# Redesigning a nanobody against a Knr4/Smi1-like protein

The target is a Knr4/Smi1-like domain-containing protein from Pseudomonadota, possibly one domain of a longer chain. Its binding site consists mostly of loops and strands, with a short stretch of helix, and mixes hydrophobic side chains with charged ones and exposed backbone.

Target sequence: MFIPNGKADLQSIINFEHEFHFQIPDDYRKFLQDSNGGACKNSQIKSQELGDLLIDYLFGLDGVDELNLRFWKNELKSEIPQDSLIIGSDSGGGFLLLCLEEGLEGIYYYDHSYLFESSSDTRNTYFIFSTFHELYLELKK

Starting nanobody: QVQLQESGGGLVQPGGSLRLSCAASGTDLNTDFVGWYRQAPGKERELVASIAGPSYTRYAESVEGRFTISRDNVKNTLYLQMNSLKPEDTAMYYCRDPVYGSWGQGTQVTVSS

Predicted structure:
Amino acid sequence: MFIPNGKADLQSIINFEHEFHFQIPDDYRKFLQDSNGGACKNSQIKSQELGDLLIDYLFGLDGVDELNLRFWKNELKSEIPQDSLIIGSDSGGGFLLLCLEEGLEGIYYYDHSYLFESSSDTRNTYFIFSTFHELYLELKK
Amino acid sequence: QVQLQESGGGLVQPGGSLRLSCAASGTDLNTDFVGWYRQAPGKERELVASIAGPSYTRYAESVEGRFTISRDNVKNTLYLQMNSLKPEDTAMYYCRDPVYGSWGQGTQVTVSS
């Protein structure tokens, strides 16, 4: 079950795109316009590498602090591709990453906990979907 | 200032092989996202191959089955093994680290008889 935050107006989305110099994909833009993020209850997505992932929240433009897209973009800017967004989280400190970089487009699971093991050679990012629409369909099941 | 250094380019006959390398000076190529791109004169840059995390790789259709991208995290070096080279593979090849926005200087690959 998905509980929307509300709706983002088009100008707020355009301002966000200009601030961070990229274009939000049409499927994700529509989601922001219709729901602007929201809480995910009992929403699982399947990953061959990670098993079932329990997603807790999708971020929006008008959320406070850790529920806001700008917060995570700014907080993690040195760790994620420049043309990417942290768009959601699980309950265990993992993130959903929407990557817009040419050749790397997709939705990824980003396990933030590896950053506390700074000497590790293990990578913490896993591809899960090609588009936001695919992710959203799974979350609504 | 991070400077990426590509190497391994050169002149090769059709059907030949080359192995490109990319290393950074001043900082590590220490992200989960890295890739090789190429640009022929008068054309737009295009993806050749990319790595995103331990198990996800992507290849352009034109090189799939012939090129192999790999990364040595101990040496902090990105590689591109290019087999069965064709004249249309002639281009300047670049590596990229999109977390820092870095491009290399490029290494020329020329495939001609």

Residues are numbered sequentially along each chain, not by an antibody scheme. All structures and binding effects here are computed, and none has been tested experimentally. Each candidate changes the running best, initially the starting nanobody, and is compared with it.

## P54K + R58E

In the binder's CDR2, Pro54 rests on target Tyr126, while Arg58 forms a salt bridge with target Glu105 and hydrogen-bonds to nearby backbone. The candidate is predicted to bind worse. No reliable pose emerges, but replacing the salt bridge with two facing negative charges is a plausible cause.

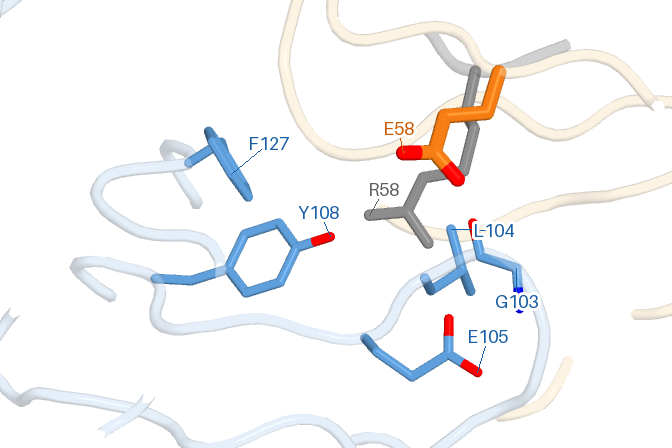
R58E near target Gly103, Leu104 and Glu105, with the old side chain in gray, the new in orange and target residues in blue. Each close-up shows one of several predicted models, with close polar atoms joined by dashes; the text goes by what most predictions agree on, which may be fewer bonds.

## R58Y + G101Y

Tyrosines replace binder Arg58, the partner of target Glu105, and CDR3's Gly101, which grazes target Gln82. Predicted binding is far weaker. The complex cannot be modeled with confidence; losing arginine's charge may matter, as may the added bulk in CDR3.

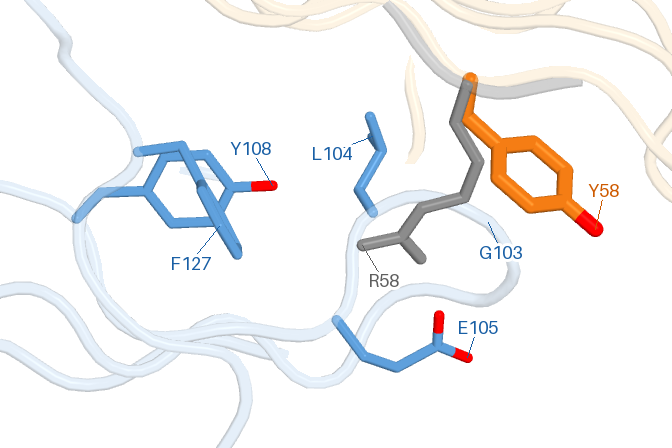
R58Y, laid onto the earlier design's pose, near target Gly103, Leu104 and Glu105.

## P54I + G101N

Binder Pro54 gives up its ring beside target Tyr126, and Gly101 gains a side chain near target Gln82. Predicted binding is about the same, and the running best stays. Ile54 packs on target Arg123, Asn124 and Tyr126 and, having the backbone NH that proline lacks, can form new hydrogen bonds. Asn101 touches target Gln82. These added contacts bring no evident net benefit.

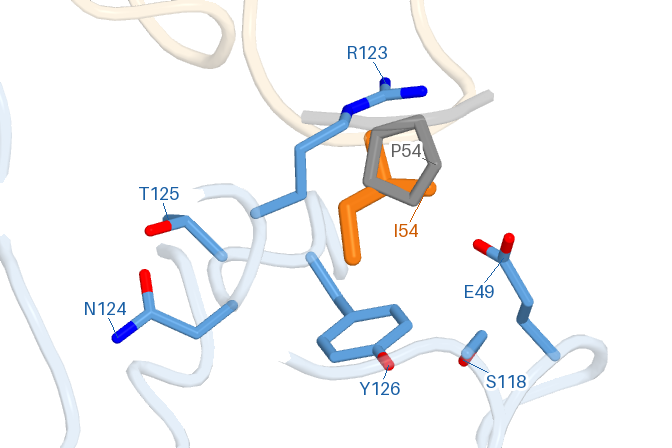
P54I beside target Arg123, Asn124, Thr125 and Tyr126.

## Y100F + G101A

Binder Tyr100 hydrogen-bonds through its backbone to target Gln82, which Gly101 only brushes. The pair is predicted to be harmful. Ala101 packs on that glutamine, but Phe100 makes no lasting contact. Binder Pro98 also loses its backbone bond to target Gln82, and Phe33 its contact with target Leu97, suggesting that the loops sit less snugly.

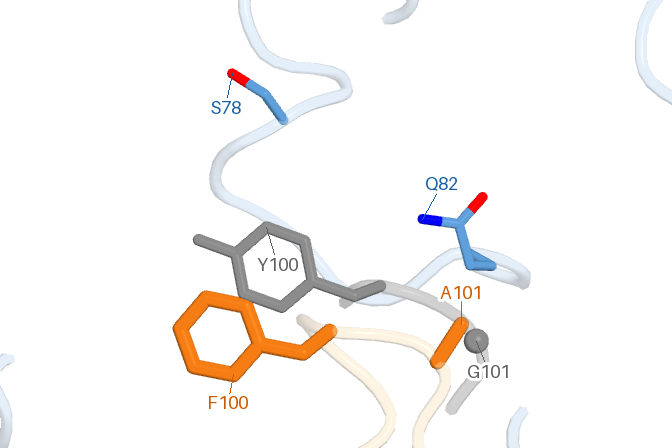
Y100F and G101A near target Ser78 and Gln82.

## S55Y + Y100G

Ser55 in CDR2 hydrogen-bonds to target Glu49, and binder Tyr100 offers its backbone to target Gln82. This candidate is predicted to bind better and becomes the running best. Tyr55 lies against target Glu49 and Tyr126, while Gly100 hardly reaches the target. The new aromatic packing may help, or CDR3 may benefit from shedding a ring; the effects cannot be separated.

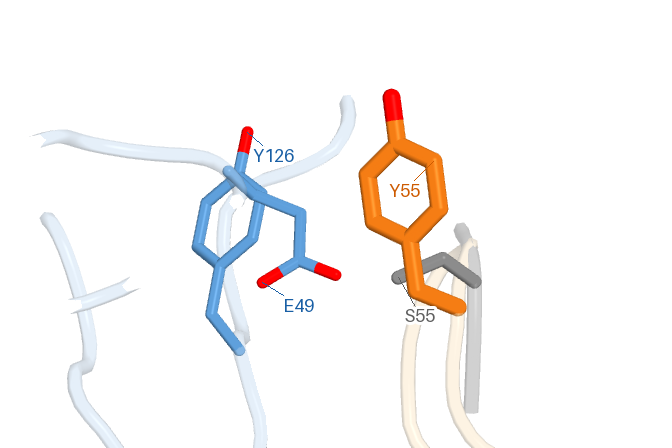
S55Y beside target Glu49 and Tyr126.

## Y56D + V99N

Binder Tyr56 packs on target Tyr108 and Phe127, and Val99 on target Glu79, Ile80 and Pro81. Predicted binding is much weaker, with no dependable pose. Both changes put polar groups on largely nonpolar surfaces, which probably cannot compensate them for lost water.

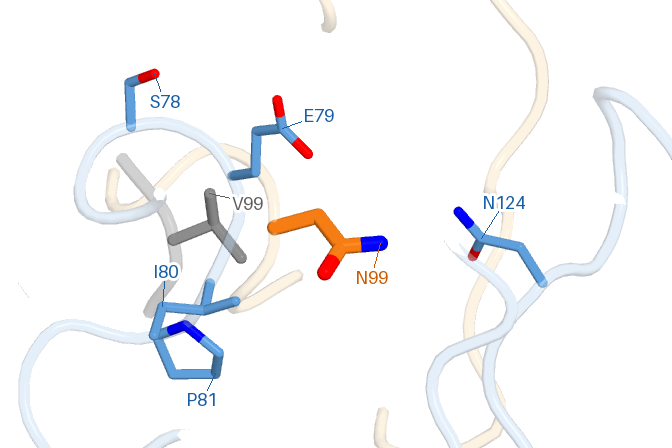
V99N near target Glu79, Ile80 and Pro81.

## A52V + R96N

Ala52 in CDR2 sits against target Tyr108, and Arg96 in CDR3 forms a salt bridge with target Glu101. The candidate is predicted to bind far worse. Its placement is uncertain, but valine may crowd the target's ring, and asparagine cannot preserve the charge pair.

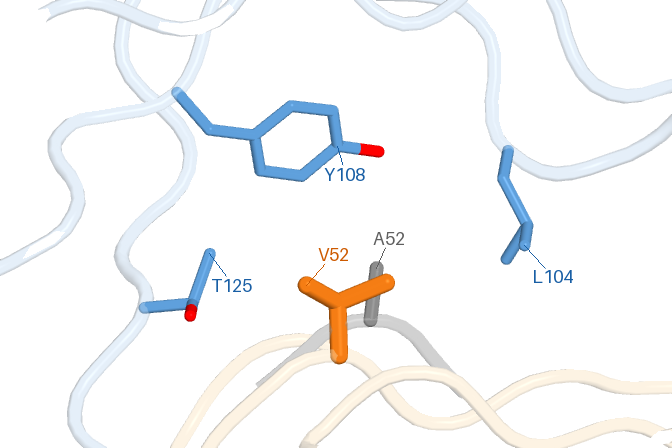
A52V near target Leu104, Tyr108 and Thr125.

## D32N + Y56R

In the running best, Asp32 of CDR1 touches and hydrogen-bonds to target Thr125, while binder Tyr56 meets target Tyr108 and Phe127. Predicted binding is weaker. Asn32 bonds to the backbone of target Thr122, Asn124 and Thr125, and Arg56 keeps only the contact with target Phe127. Losing the aspartate's charge or the tyrosine's ring may outweigh the new hydrogen bonds.

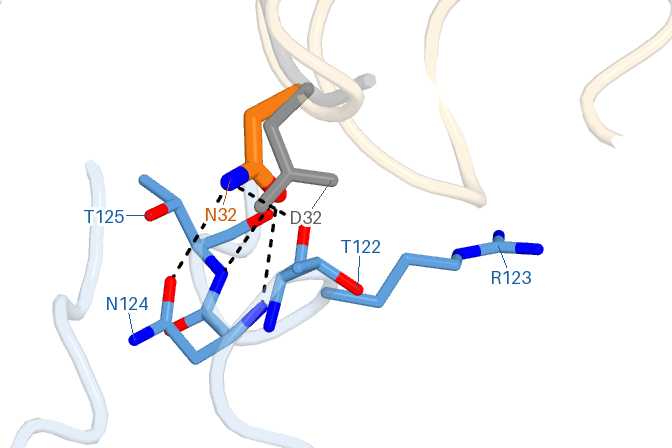
D32N beside target Thr122, Arg123, Asn124 and Thr125.

## P54G + Y55D

Binder Pro54 packs on target Arg123 and Tyr126, and Tyr55 on target Glu49 and Tyr126. Together the changes are predicted to be helpful, and this becomes the running best, with Gly100 retained.

Asp55 forms a salt bridge with target Arg123, despite lying near the like-charged target Glu49. Gly54 makes little contact, but binder Gly53 now hydrogen-bonds to that arginine, and binder Thr31 to the backbone of target Thr122. A more flexible turn may let CDR2 gather around the positive charge.

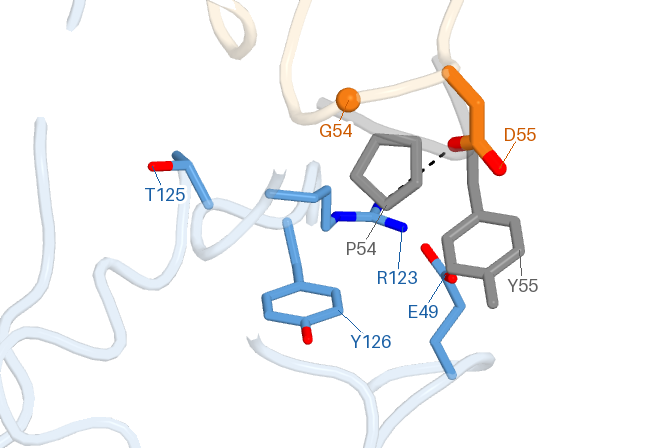
P54G and Y55D near target Glu49, Arg123, Thr125 and Tyr126.

## D32P + G101L

Binder Asp32 hydrogen-bonds to the backbone of target Asn124 and Thr125, and Gly101 skims target Gln82. These changes are predicted to be very harmful. Leu101 packs on the glutamine, but Pro32 makes only glancing contacts, and the bonds from binder Thr31 and Gly53 disappear. Proline's side chain cannot hydrogen-bond, which likely loosens this edge of the interface.

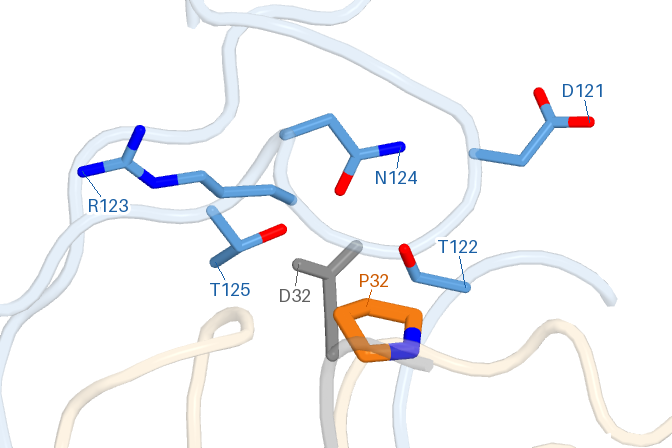
D32P near target Asp121, Thr122, Asn124 and Thr125.

## D32Q + R96L

Glutamine replaces binder Asp32, which lies along target Arg123 to Thr125, and leucine replaces Arg96, the partner of target Glu101. Predicted binding is far weaker, and the model settles on no convincing pose. Removing charges from two separate parts of the interface may be responsible.

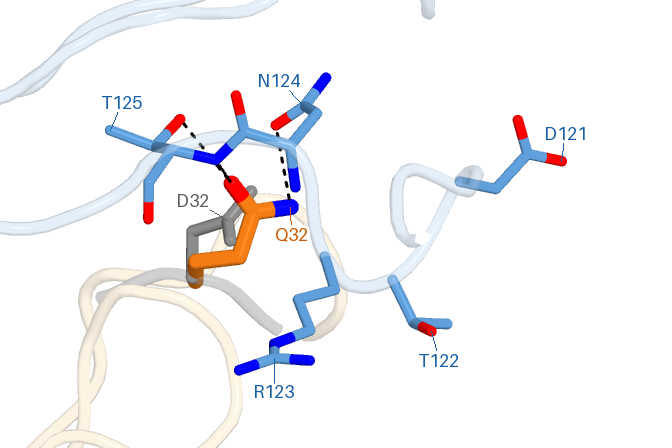
D32Q near target Arg123, Asn124 and Thr125.

## D32E + Y56K

Binder Asp32 bonds to target Asn124 and Thr125, and Tyr56 now packs only on target Phe127. The candidate is predicted to bind worse. Lys56 still touches the phenylalanine, while Glu32 bonds to the backbone of target Arg123 and Asn124 and no longer to Thr125. Charge alone may not suffice at position 32, although the lost ring at 56 could also explain the result.

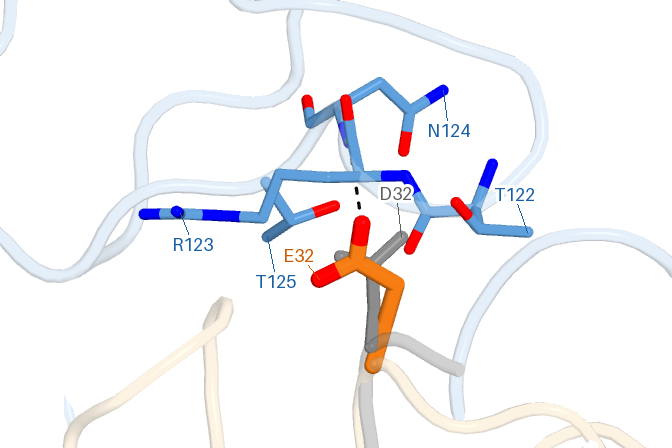
D32E beside target Arg123, Asn124 and Thr125.

## G54A + D55S

Binder Gly54 lightly touches target Arg123 and Thr125, and Asp55 pairs with that arginine. Predicted binding is weaker. Ala54 adds packing and backbone bonds, and Ser55 hydrogen-bonds to target Glu49 and Arg123. However, the salt bridge and binder Gly53's bond are gone, and the new contacts apparently do not replace them.

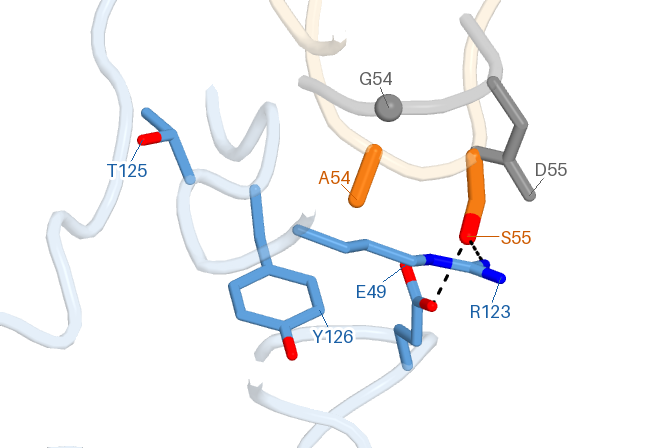
G54A and D55S near target Glu49, Arg123, Thr125 and Tyr126.

## S50K + G54L

Ser50 in CDR2 hydrogen-bonds to the backbone of target Gly103, while binder Gly54 lies just within reach of target Arg123 and Thr125. The candidate is predicted to bind much worse and has no trustworthy pose. Lysine may be too long for serine's place. Bulk at 54 is a less clear cause, since isoleucine was tolerated there, albeit with different neighbors.

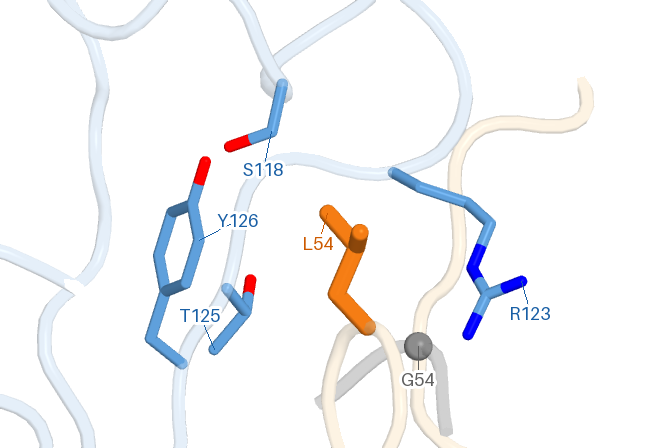
G54L near target Arg123, Thr125 and Tyr126.

## P98N + V99Y

Binder Pro98 packs on target Pro81, Glu101 and Leu104 and shares a backbone bond with target Gln82. Binder Val99 covers target Glu79 to Pro81. The pair is predicted to be very harmful. Tyr99 keeps valine's partners, but Asn98 retains only target Leu104. Losing proline's shape and packing is a likely cause, and a new salt bridge from binder Asp32 to target Arg123 does not compensate.

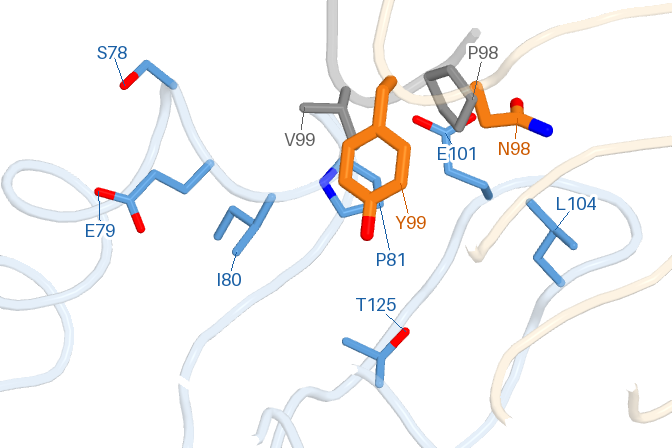
P98N and V99Y near target Glu79, Ile80, Pro81, Glu101 and Leu104.

## S50N + D55E

Both side chains grow: binder Ser50, bonded to the backbone of target Gly103, and Asp55, paired with target Arg123. Predicted binding is far weaker. Asn50 keeps its bond and touches target Leu104, but Glu55 loses the salt bridge. Binder Tyr37 and Pro98 also lose packing on target Glu102 and Leu104, respectively. Either longer side chain could be disturbing a close fit.

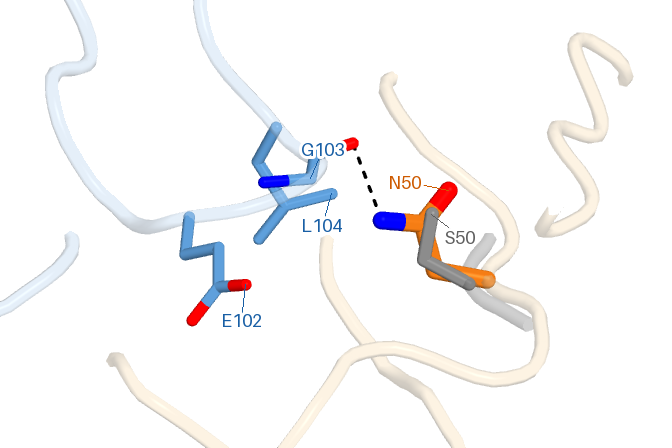
S50N beside target Glu102, Gly103 and Leu104.

## The final design

The overall best comes from P54G + Y55D and differs from the start by P54G + S55D + Y100G. It is predicted to bind far better than the starting nanobody, with moderate confidence in the modeled interface.

Final nanobody: QVQLQESGGGLVQPGGSLRLSCAASGTDLNTDFVGWYRQAPGKERELVASIAGGDYTRYAESVEGRFTISRDNVKNTLYLQMNSLKPEDTAMYYCRDPVGGSWGQGTQVTVSS

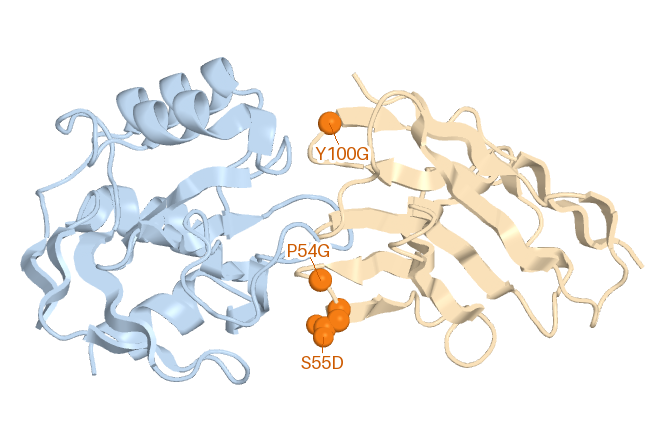
The final complex, with the target in pale blue, the binder in pale orange and side chains that differ from the start as orange spheres.

## What this target wants

The predictions favor a nonpolar center bordered by matched charges. Binder Phe33, never varied, packs on target Pro81, Leu97, Leu104 and Tyr108. Around it, the favored binder residues are a small Ala52, an aromatic Tyr56 against target Phe127, and compact, nonpolar Pro98 and Val99 against target Pro81.

Among the charges, the predictions favor binder Arg58 and Arg96 opposite target Glu105 and Glu101, and Asp55, following a flexible Gly54, opposite target Arg123. Short polar side chains suit the exposed target backbone: binder Asp32 at target Asn124 and Thr125, and binder Ser50 at target Gly103. Binder position 100 needs no side chain, and no candidate enlarging Gly101 improves predicted binding.

Because changes came in pairs, these preferences remain inferences. The predictions argue against removing either binder arginine, lengthening residues 32 or 50, swapping Asp55 for glutamate, and putting polar or charged side chains at 56, 98 or 99.